# Designing a minibinder for a bacterial integron gene cassette protein

Target, an integron gene cassette protein from bacteria: MLHNNKSKTRKHMDPIQEYVSSVMKHAKLADLPDDLRSGIQDQLTVLAYRRIGVLVVTELGEKNSGEFMQLIERNPAEMDHVAINEFLTKHIDRFDVKLQEALGSLAADFIQKLHGAVR

Starting minibinder: MEKILKVIKDLLSVDSWKEILKEISEKNKDSSSKTRRRLYKILLYFFFRLFGGGSEHTEYFNKLVEDEDISEEEMIKKFLEHLEKLEEELLS

Predicted structure:
């Protein structure tokens, strides 16, 4: 259980896993069998990162996207969450708010679709 | 159970990707093609880091985006075609 031993260090924790866990609880899916629950969490993680990617692409602009590409190519095998978060916070105006809005919108979309076609 | 999987499939669908790529292309239409291709690579970086699909799909998409010999329109077409195959293979 390598993840449990290192999750106590907030600066090294992947905040997307915390977000996905919260979505599972609000959707009342936390009590599902482990294999099914883990699969749904993986797919929500993919959706979350897609929403983040869209936000990043939309907000960085031409100049900052070049610098960001150099950053992510430095560590192609492993995502450096601290360095990426620091870069995006520095170069995207109100990144923390925009991130919360993008992920909040994803959570709302997921929960609304689970409850059927409303609207 | 099946309802949950259907919701996830709908959110990951080729139609959802088509809307995303159209928006990125239109918002950046005044930029160079090189700049737009860089933005597509950044999007793929986030998408494939946690998606369990194996390195084969990641390599295909990266090669596709970097291919200087194809137009951006053809790149997007091939991207969507490959996503459709992936969706058929991974989502029942």
């Amino acid at each position: 259980m390598l993840h449990n031993n290192k999750s106590k260090t907030r600066k090294h924790m992947d905040p997307i896993q915390e977000y996905v866990s919260s979505v599972m609880k609000h959707a009342k899916l936390a009590d599902l069998p482990d294999d099914l629950r883990s699969g749904i969490q993986d797919q929500l993680t993919v959706l979350a990162y897609r929403r983040i990617g869209v936000l990043v692409v939309t907000e960085l602009g031409e100049k900052n996207s070049g610098e960001f590409m150099q950053l992510i190519e430095r560590n192609p095998a492993e995502m450096d969450h601290v360095a990426i978060n620091e870069f995006l916070t520095k170069h995207i105006d109100r990144f923390d708010v925009k991130l919360q809005e993008a992920l909040g919108s994803l959570a709302a979309d997921f929960i609304q679709k689970l409850h059927g076609a409303v609207r | 159970m099946e309802k949950i999987l259907k919701v996830i499939k709908d959110l990951l669908s080729v139609d959802s990707w088509k809307e995303i790529l159209k928006e990125i292309s239109e918002k950046n239409k005044d930029s160079s093609s090189k700049t737009r291709r860089r933005l597509y690579k950044i999007l793929l970086y986030f998408f494939f880091r946690l998606f369990g699909g194996g390195s084969e799909h990641t390599e295909y998409f990266n090669k596709l985006v970097e291919d200087e010999d194809i137009s951006e329109e053809e790149m997007i077409k091939k991207f969507l075609e490959h996503l459709e195959k992936l969706e058929e293979e991974l989502l029942s």

All structures and binding outcomes described here are computed predictions, not measurements.

## Ile8Val and Leu11Met

Q: In the binder's first helix, Ile8 touches target Ile40 and Gln43, while Leu11 meets target Leu47, Phe110 and Lys113. What do Ile8Val and Leu11Met do?

A: The pair is predicted to be helpful, and this mutant becomes the reference. Val8 contacts target Gln43, Leu44 and Phe110. Met11 keeps leucine's partners and its backbone hydrogen bond to target Arg50. The helix may settle better, though this mutant cannot separate the changes.

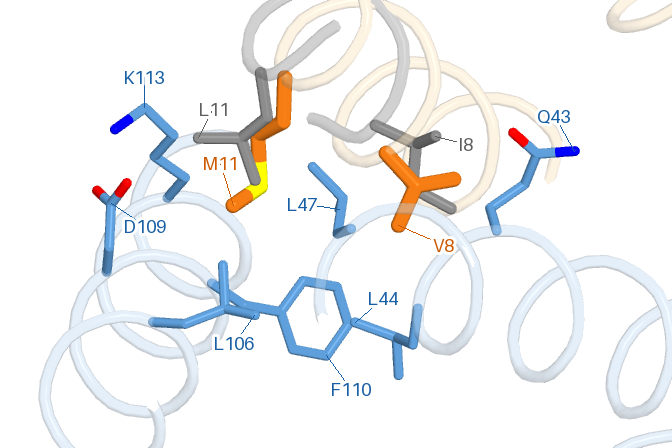
Ile8Val and Leu11Met near target Gln43, Leu47 and Phe110, with old side chains gray, new ones orange and target residues blue. Only one of the repeated predictions is pictured each time, with dashes for its possible hydrogen bonds; a bond that most other predictions lack is treated as absent in the text.

## Phe46Thr and Leu50Trp

Q: In the binder's third helix, Phe46 lies among target Tyr49, Ile52, Gly53, Val56, Phe68 and Met79, and Leu50 touches target Val46. How do Phe46Thr and Leu50Trp fare?

A: Together they are predicted to be harmful. Thr46 only grazes target Gly53, and Trp50 meets target Ile84. Small, polar threonine probably leaves a hydrophobic pocket unfilled.

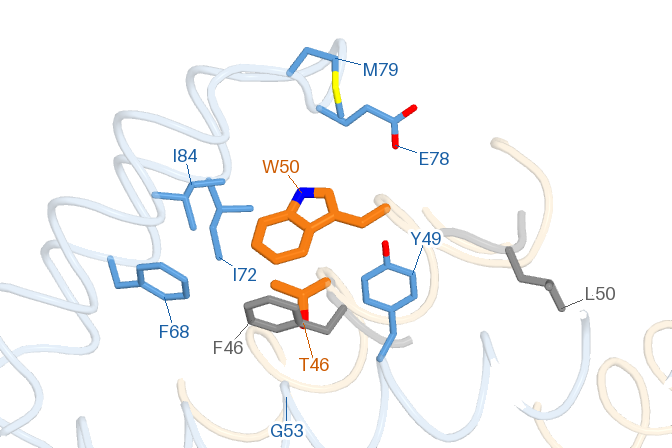
Phe46Thr and Leu50Trp with target Tyr49, Gly53, Phe68 and Ile84.

## Val8Leu

Q: Binder Val8 rests against target Gln43, Leu44 and Phe110. What comes of Val8Leu?

A: It is predicted to be harmless but no improvement, so valine stays. Leucine adds target Ile40, while binder Leu12 loses target Gln43. Either aliphatic side chain seems to fit.

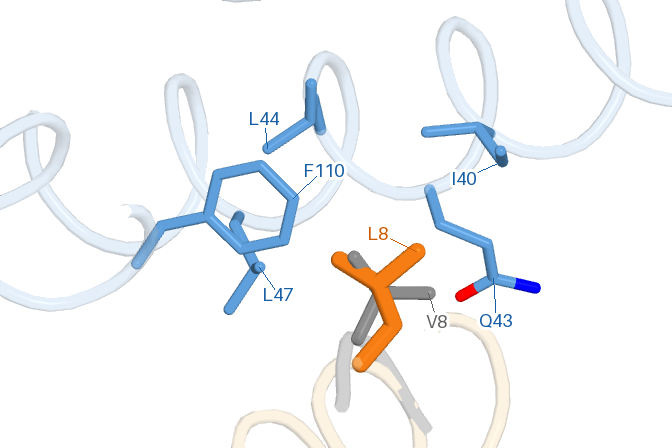
Val8Leu beside target Ile40, Gln43, Leu44 and Phe110.

## Leu12Tyr and Arg38Ile

Q: Binder Leu12 touches target Gln43, Val46 and Leu47. Binder Arg38 hydrogen-bonds to target Ser65 and the Glu62 backbone, and lies along Gly66 and Met69. What about Leu12Tyr with Arg38Ile?

A: The prediction is that they are harmful. Tyr12 loses target Gln43, and Ile38 keeps only nonbonded contact with Ser65 and Met69. Isoleucine's side chain cannot form hydrogen bonds, which may explain part of the cost.

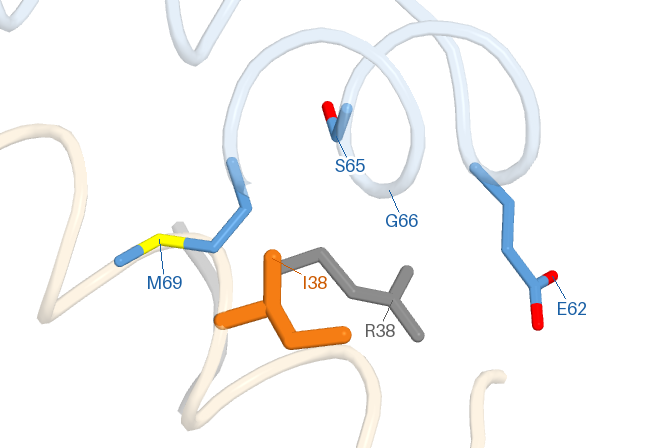
Arg38Ile near target Glu62, Ser65 and Met69.

## Leu50Gly

Q: Binder Leu50 leans on target Val46. What happens when Leu50Gly removes its side chain?

A: This change is predicted to be helpful and enters the reference. Gly50 merely brushes the target, but binder Val8 gains target Leu47, and binder Leu12 and Phe47 gain target Arg50. Binder Phe46 loses target Tyr49 and Met79. Removing bulk may let the helices seat better.

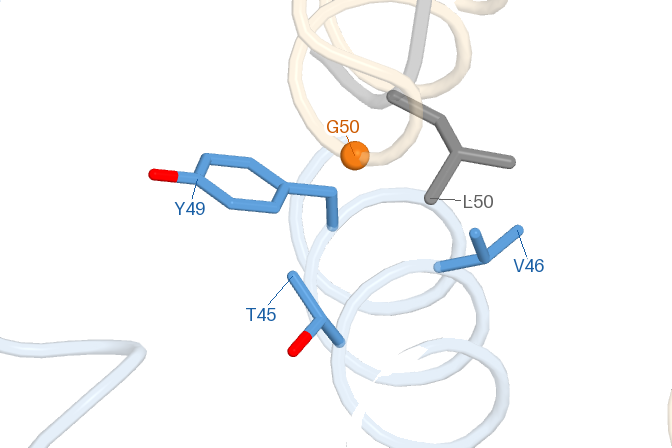
Leu50Gly near target Thr45, Val46 and Tyr49, with the old binder laid onto the new pose.

## Ile4Tyr and Leu90Phe

Q: Binder Ile4 contacts target Leu29, Ile40 and Leu114, while Leu90, in the binder's fifth helix, grazes target Gln43. Do Ile4Tyr and Leu90Phe matter?

A: They are predicted to be harmless, without benefit, and are not kept. Tyr4 also reaches target Leu32, Leu36 and Val118, while Phe90 stays marginal. This hydrophobic patch apparently has room for a ring, but wider contact need not mean a better design.

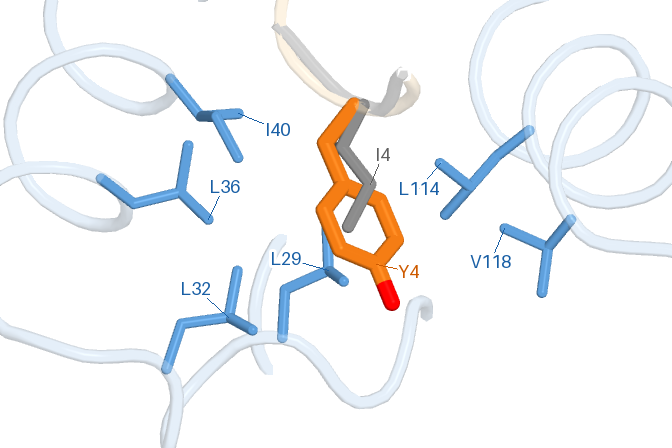
Ile4Tyr among target Leu29, Leu32, Leu36, Ile40, Leu114 and Val118.

## Ser16Pro and Leu91Ile

Q: Ser16, in the binder's second helix, hydrogen-bonds to target Arg50, and binder Leu91 skims target Gln43. What follows from Ser16Pro and Leu91Ile?

A: This combination is predicted to be harmful. Pro16 hardly reaches target Arg50, and Ile91 has no lasting contact. Losing serine's hydroxyl, and with it the hydrogen bond, is a plausible cause.

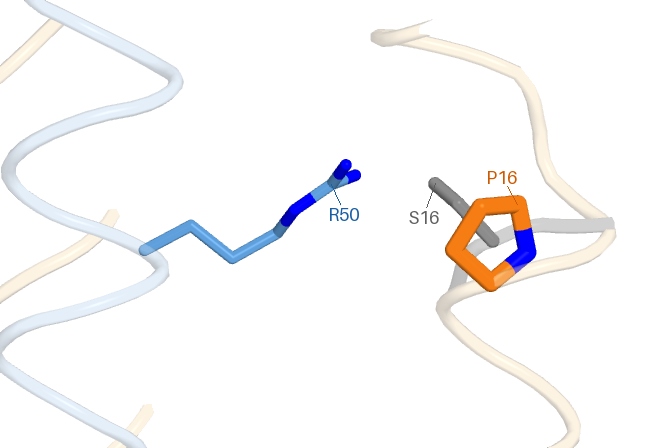
Ser16Pro beside target Arg50.

## Arg49Tyr

Q: Binder Arg49 lies against target Tyr49 and Met79. What does Arg49Tyr do?

A: The swap is predicted to be harmless, with no gain, so arginine remains. Tyrosine keeps those partners and hydrogen-bonds to target His81. Contacts lost by binder Val8 and Leu12 may offset this.

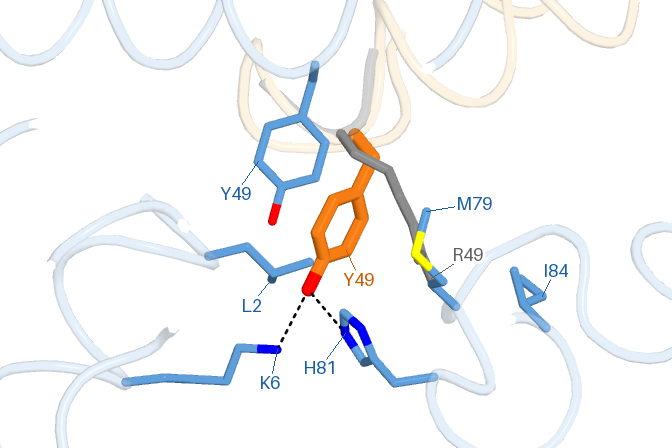
Arg49Tyr near target Tyr49, Met79 and His81.

## Val7Lys and Phe47Met

Q: Binder Val7 touches target Phe110 and Lys113, and binder Phe47 touches target Val46 and Arg50. How do Val7Lys and Phe47Met turn out?

A: They are predicted to be very harmful. Lys7 hydrogen-bonds to the backbone of target Leu114 but leaves Phe110, and Met47 makes no steady contact. Lost hydrophobic packing at either site could be responsible, as could a positive charge beside target Lys113.

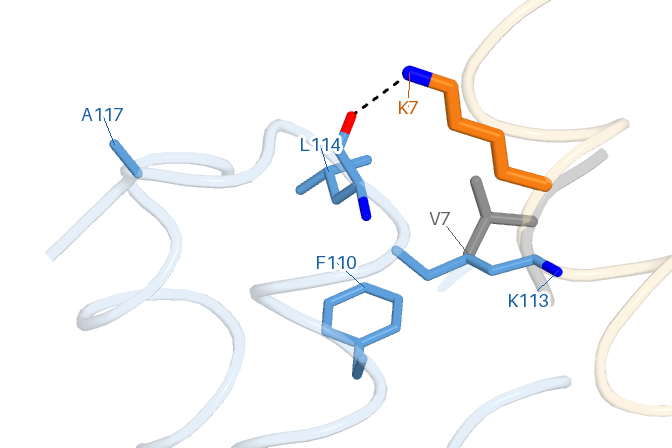
Val7Lys near target Phe110, Lys113 and Leu114.

## Val8His and Ile24Leu

Q: Binder Val8 now contacts target Gln43, Leu44, Leu47 and Phe110, while binder Ile24 meets target Val57. What is the effect of Val8His and Ile24Leu?

A: The predicted effect is harmful. His8 hydrogen-bonds to target Gln43 and gains Ile40, but loses Leu44 and Leu47. Leu24 keeps target Val57. A polar ring may suit the largely oily site at position 8 poorly.

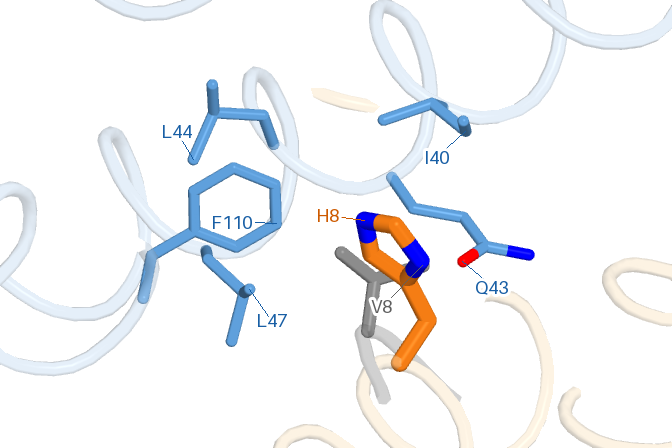
Val8His among target Gln43, Leu44, Leu47 and Phe110.

## Val8Leu in the Gly50 background

Q: With Gly50 present, binder Val8 reaches target Leu47 as well as Gln43, Leu44 and Phe110. How does Val8Leu fare here?

A: Again it is predicted to be harmless, with no advantage, and valine is retained. Leucine trades target Leu47 for Ile40, apparently an even exchange of hydrophobic partners.

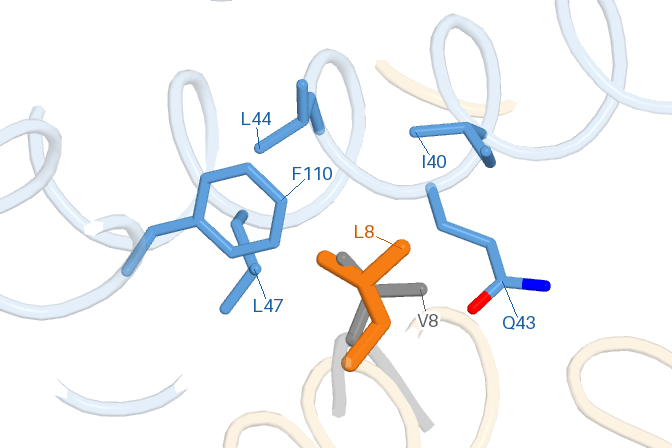
Val8Leu with target Ile40, Leu44, Leu47 and Phe110.

## Met11Phe and Arg38Ile

Q: Binder Met11 touches target Leu47, Asp109, Phe110 and Lys113, and binder Arg38 runs along target Ser65, Gly66 and Met69. What do Met11Phe and Arg38Ile bring?

A: This pairing is predicted to be severely harmful. Phe11 keeps methionine's partners, Ile38 loses target Gly66, and binder Val8 and Leu12 lose contacts. A rigid ring may displace the first helix, though Arg38Ile has already appeared in another harmful pair.

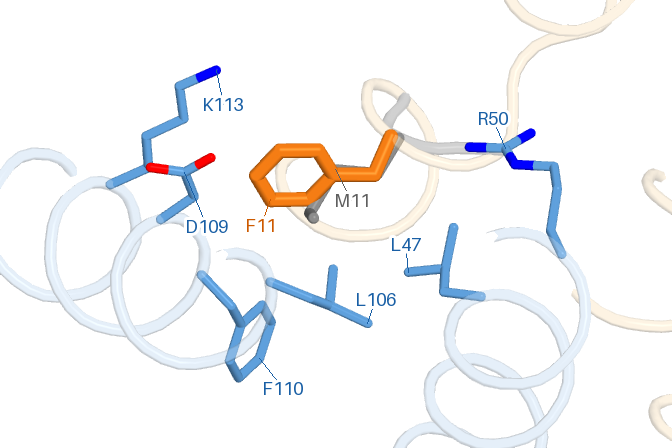
Met11Phe near target Leu47, Asp109, Phe110 and Lys113.

## Phe51Leu and Thr58Tyr

Q: Binder Phe51 touches target Val46, while Thr58, in the binder's fourth helix, has no consistent target contact. What happens with Phe51Leu and Thr58Tyr?

A: They are predicted to be helpful, and both join the reference. Leu51 still meets target Val46, and Tyr58 makes no steady contact either. The contacts do not explain the gain.

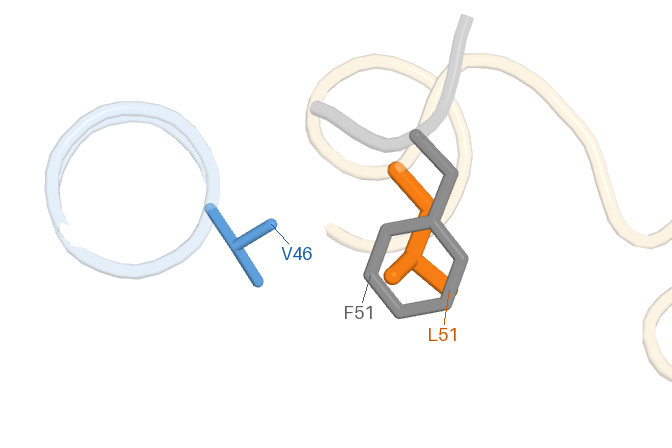
Phe51Leu beside target Val46.

## Ser16Trp and Leu43Asp

Q: Binder Ser16 hydrogen-bonds to target Arg50, and binder Leu43 covers target Gly53 and Val54. What results from Ser16Trp and Leu43Asp?

A: The result is predicted to be very harmful. Trp16 lies against target Arg50 and Val54 without a hydrogen bond. Asp43 forms a salt bridge with Arg50, while binder Met11 loses its backbone bond to that residue. The salt bridge probably cannot repay the lost bonds and nonpolar cover.

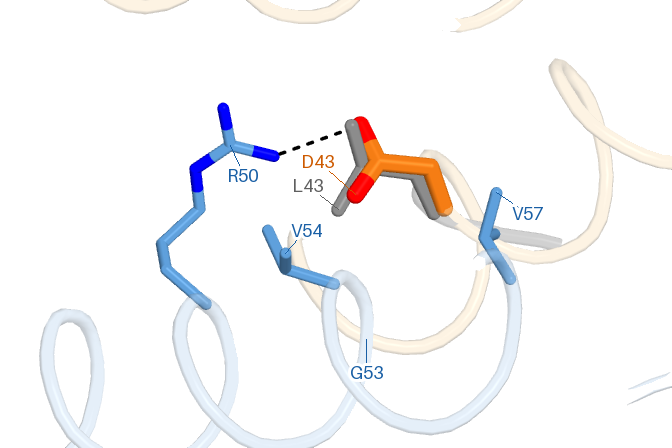
Leu43Asp near target Arg50, Gly53 and Val54.

## Met1Ile and Leu39Ile

Q: Met1, at the binder's tip, touches target Leu32 and Leu36, and binder Leu39 meets target Val57. How do Met1Ile and Leu39Ile perform?

A: Though conservative, they are predicted to be strongly harmful. Ile1 keeps only target Leu36, Ile39 retains Val57, and binder Arg49 loses a hydrogen bond to target His81. These shifts hardly explain so large a drop, although isoleucine's branching near the backbone might disturb the third helix.

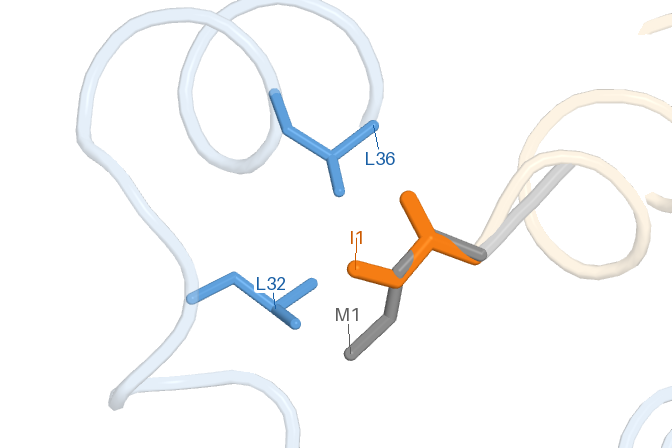
Met1Ile near target Leu32 and Leu36.

## Met1Pro

Q: Binder Met1 rests on target Leu32 and Leu36. What does Met1Pro do alone?

A: It is predicted to be harmless, offers no gain and is not adopted. Proline only grazes target Leu36, so methionine's contacts seem dispensable. That casts suspicion on Leu39Ile in the previous mutant, without proving it responsible.

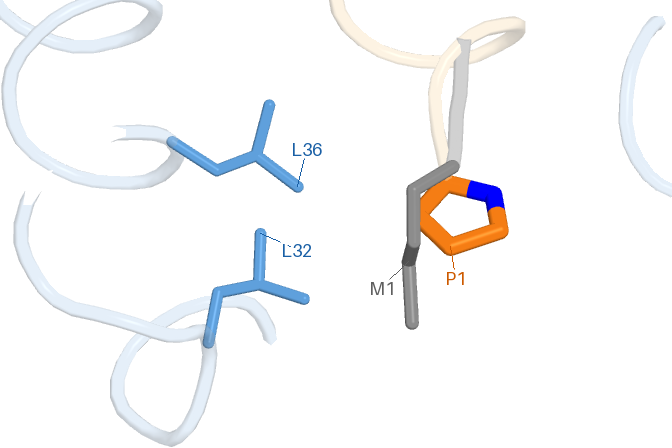
Met1Pro near target Leu32 and Leu36.

## Met11Leu

Q: Binder Met11 spans target Leu47, Asp109, Phe110 and Lys113, and its backbone bonds to target Arg50. What if Met11Leu restores the starting residue?

A: The reversal is predicted to be harmful. Leucine keeps only target Leu47 and Phe110, and the backbone bond disappears. This isolates methionine's value: its long, flexible chain probably fits here better than branched leucine.

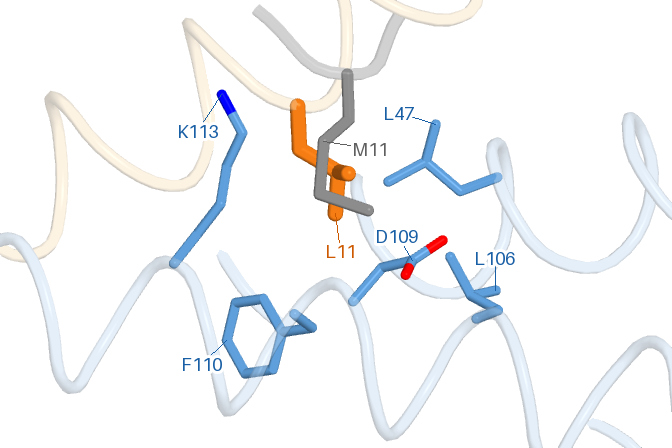
Met11Leu with target Leu47, Asp109, Phe110 and Lys113.

## Val7Trp and Ile42Trp

Q: Binder Val7 meets target Phe110 and Lys113, while binder Ile42 sits against target Val57, Ser65 and Phe68. What is the outcome of Val7Trp and Ile42Trp?

A: This mutant is predicted to be very harmful to binding. Trp7 adds target Asp109, and Trp42 adds Val56, Leu60 and Met69, but binder Ile4, Val8 and Met11 each lose contact with part of their sites. The bulky rings may wedge the surfaces apart.

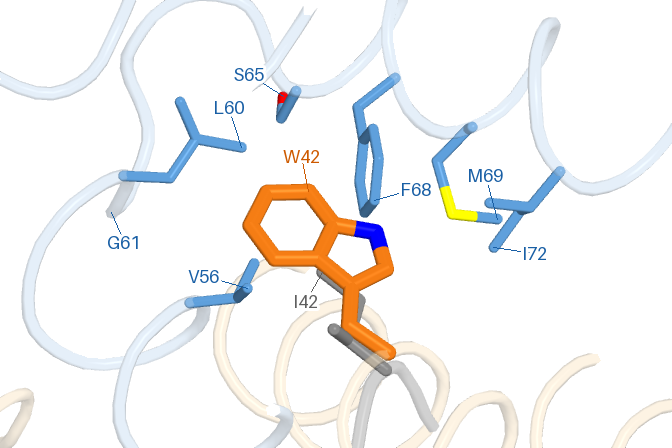
Ile42Trp among target Val56, Leu60, Ser65, Phe68 and Met69.

## Lys3Phe and Leu43Arg

Q: Binder Lys3 touches target Ala117, and binder Leu43 lies over target Gly53 and Val54. What do Lys3Phe and Leu43Arg do?

A: Together they are predicted to be severely harmful, so the reference stands. Phe3 moves to target Val118, Arg43 adds target Val57, and binder Met11 loses its backbone bond to target Arg50. As with aspartate, a charge probably suits the nonpolar site at position 43 badly, though neither was tested alone.

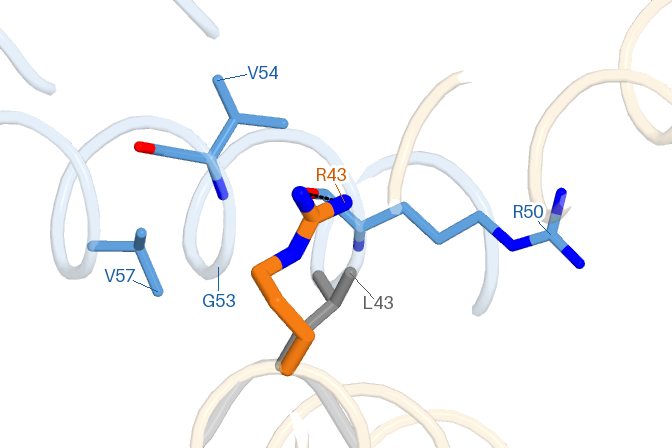
Leu43Arg near target Arg50, Gly53, Val54 and Val57.

## The final design

The best design carries Ile8Val, Leu11Met, Leu50Gly, Phe51Leu and Thr58Tyr. It is predicted to be far better than the start, with a confidently modelled interface.

Final sequence: MEKILKVVKDMLSVDSWKEILKEISEKNKDSSSKTRRRLYKILLYFFFRGLGGGSEHYEYFNKLVEDEDISEEEMIKKFLEHLEKLEEELLS

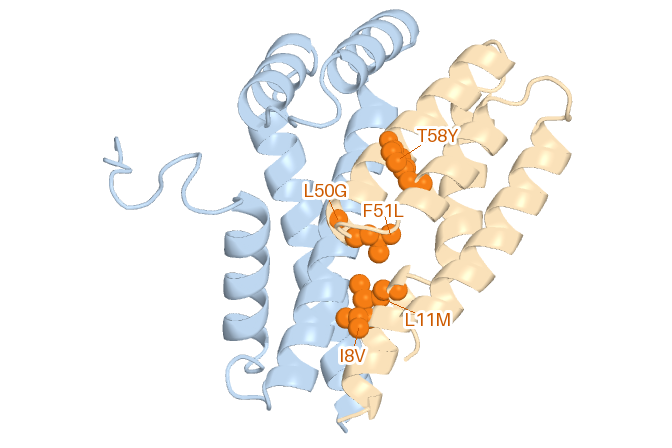
The final complex, with the target pale blue, the binder pale orange and side chains that differ from the start as orange spheres.

## What this target wants

The predictions favor a mostly hydrophobic face built on the binder's first and third helices. In the first, they favor compact Val7, valine or leucine at position 8, and flexible Met11, gathered around target Phe110, with Leu12 beside target Leu47. In the third, they favor Leu39 and Ile42 against target Val57, Leu43 over target Gly53 and Val54, aromatic Phe46 in the pocket by target Phe68, Phe47 against target Val46, and glycine at position 50.

Among polar contacts, the predictions favor keeping the hydrogen bonds from binder Ser16 and the Met11 backbone to target Arg50, and keeping binder Arg38 beside target Ser65. Binder positions 1, 4 and 49 appear more tolerant.

They disfavor charge at binder positions 7 and 43, histidine at 8, threonine at 46, and large rings at 7, 11 and 42. These warnings come from paired changes, so each remains an inference.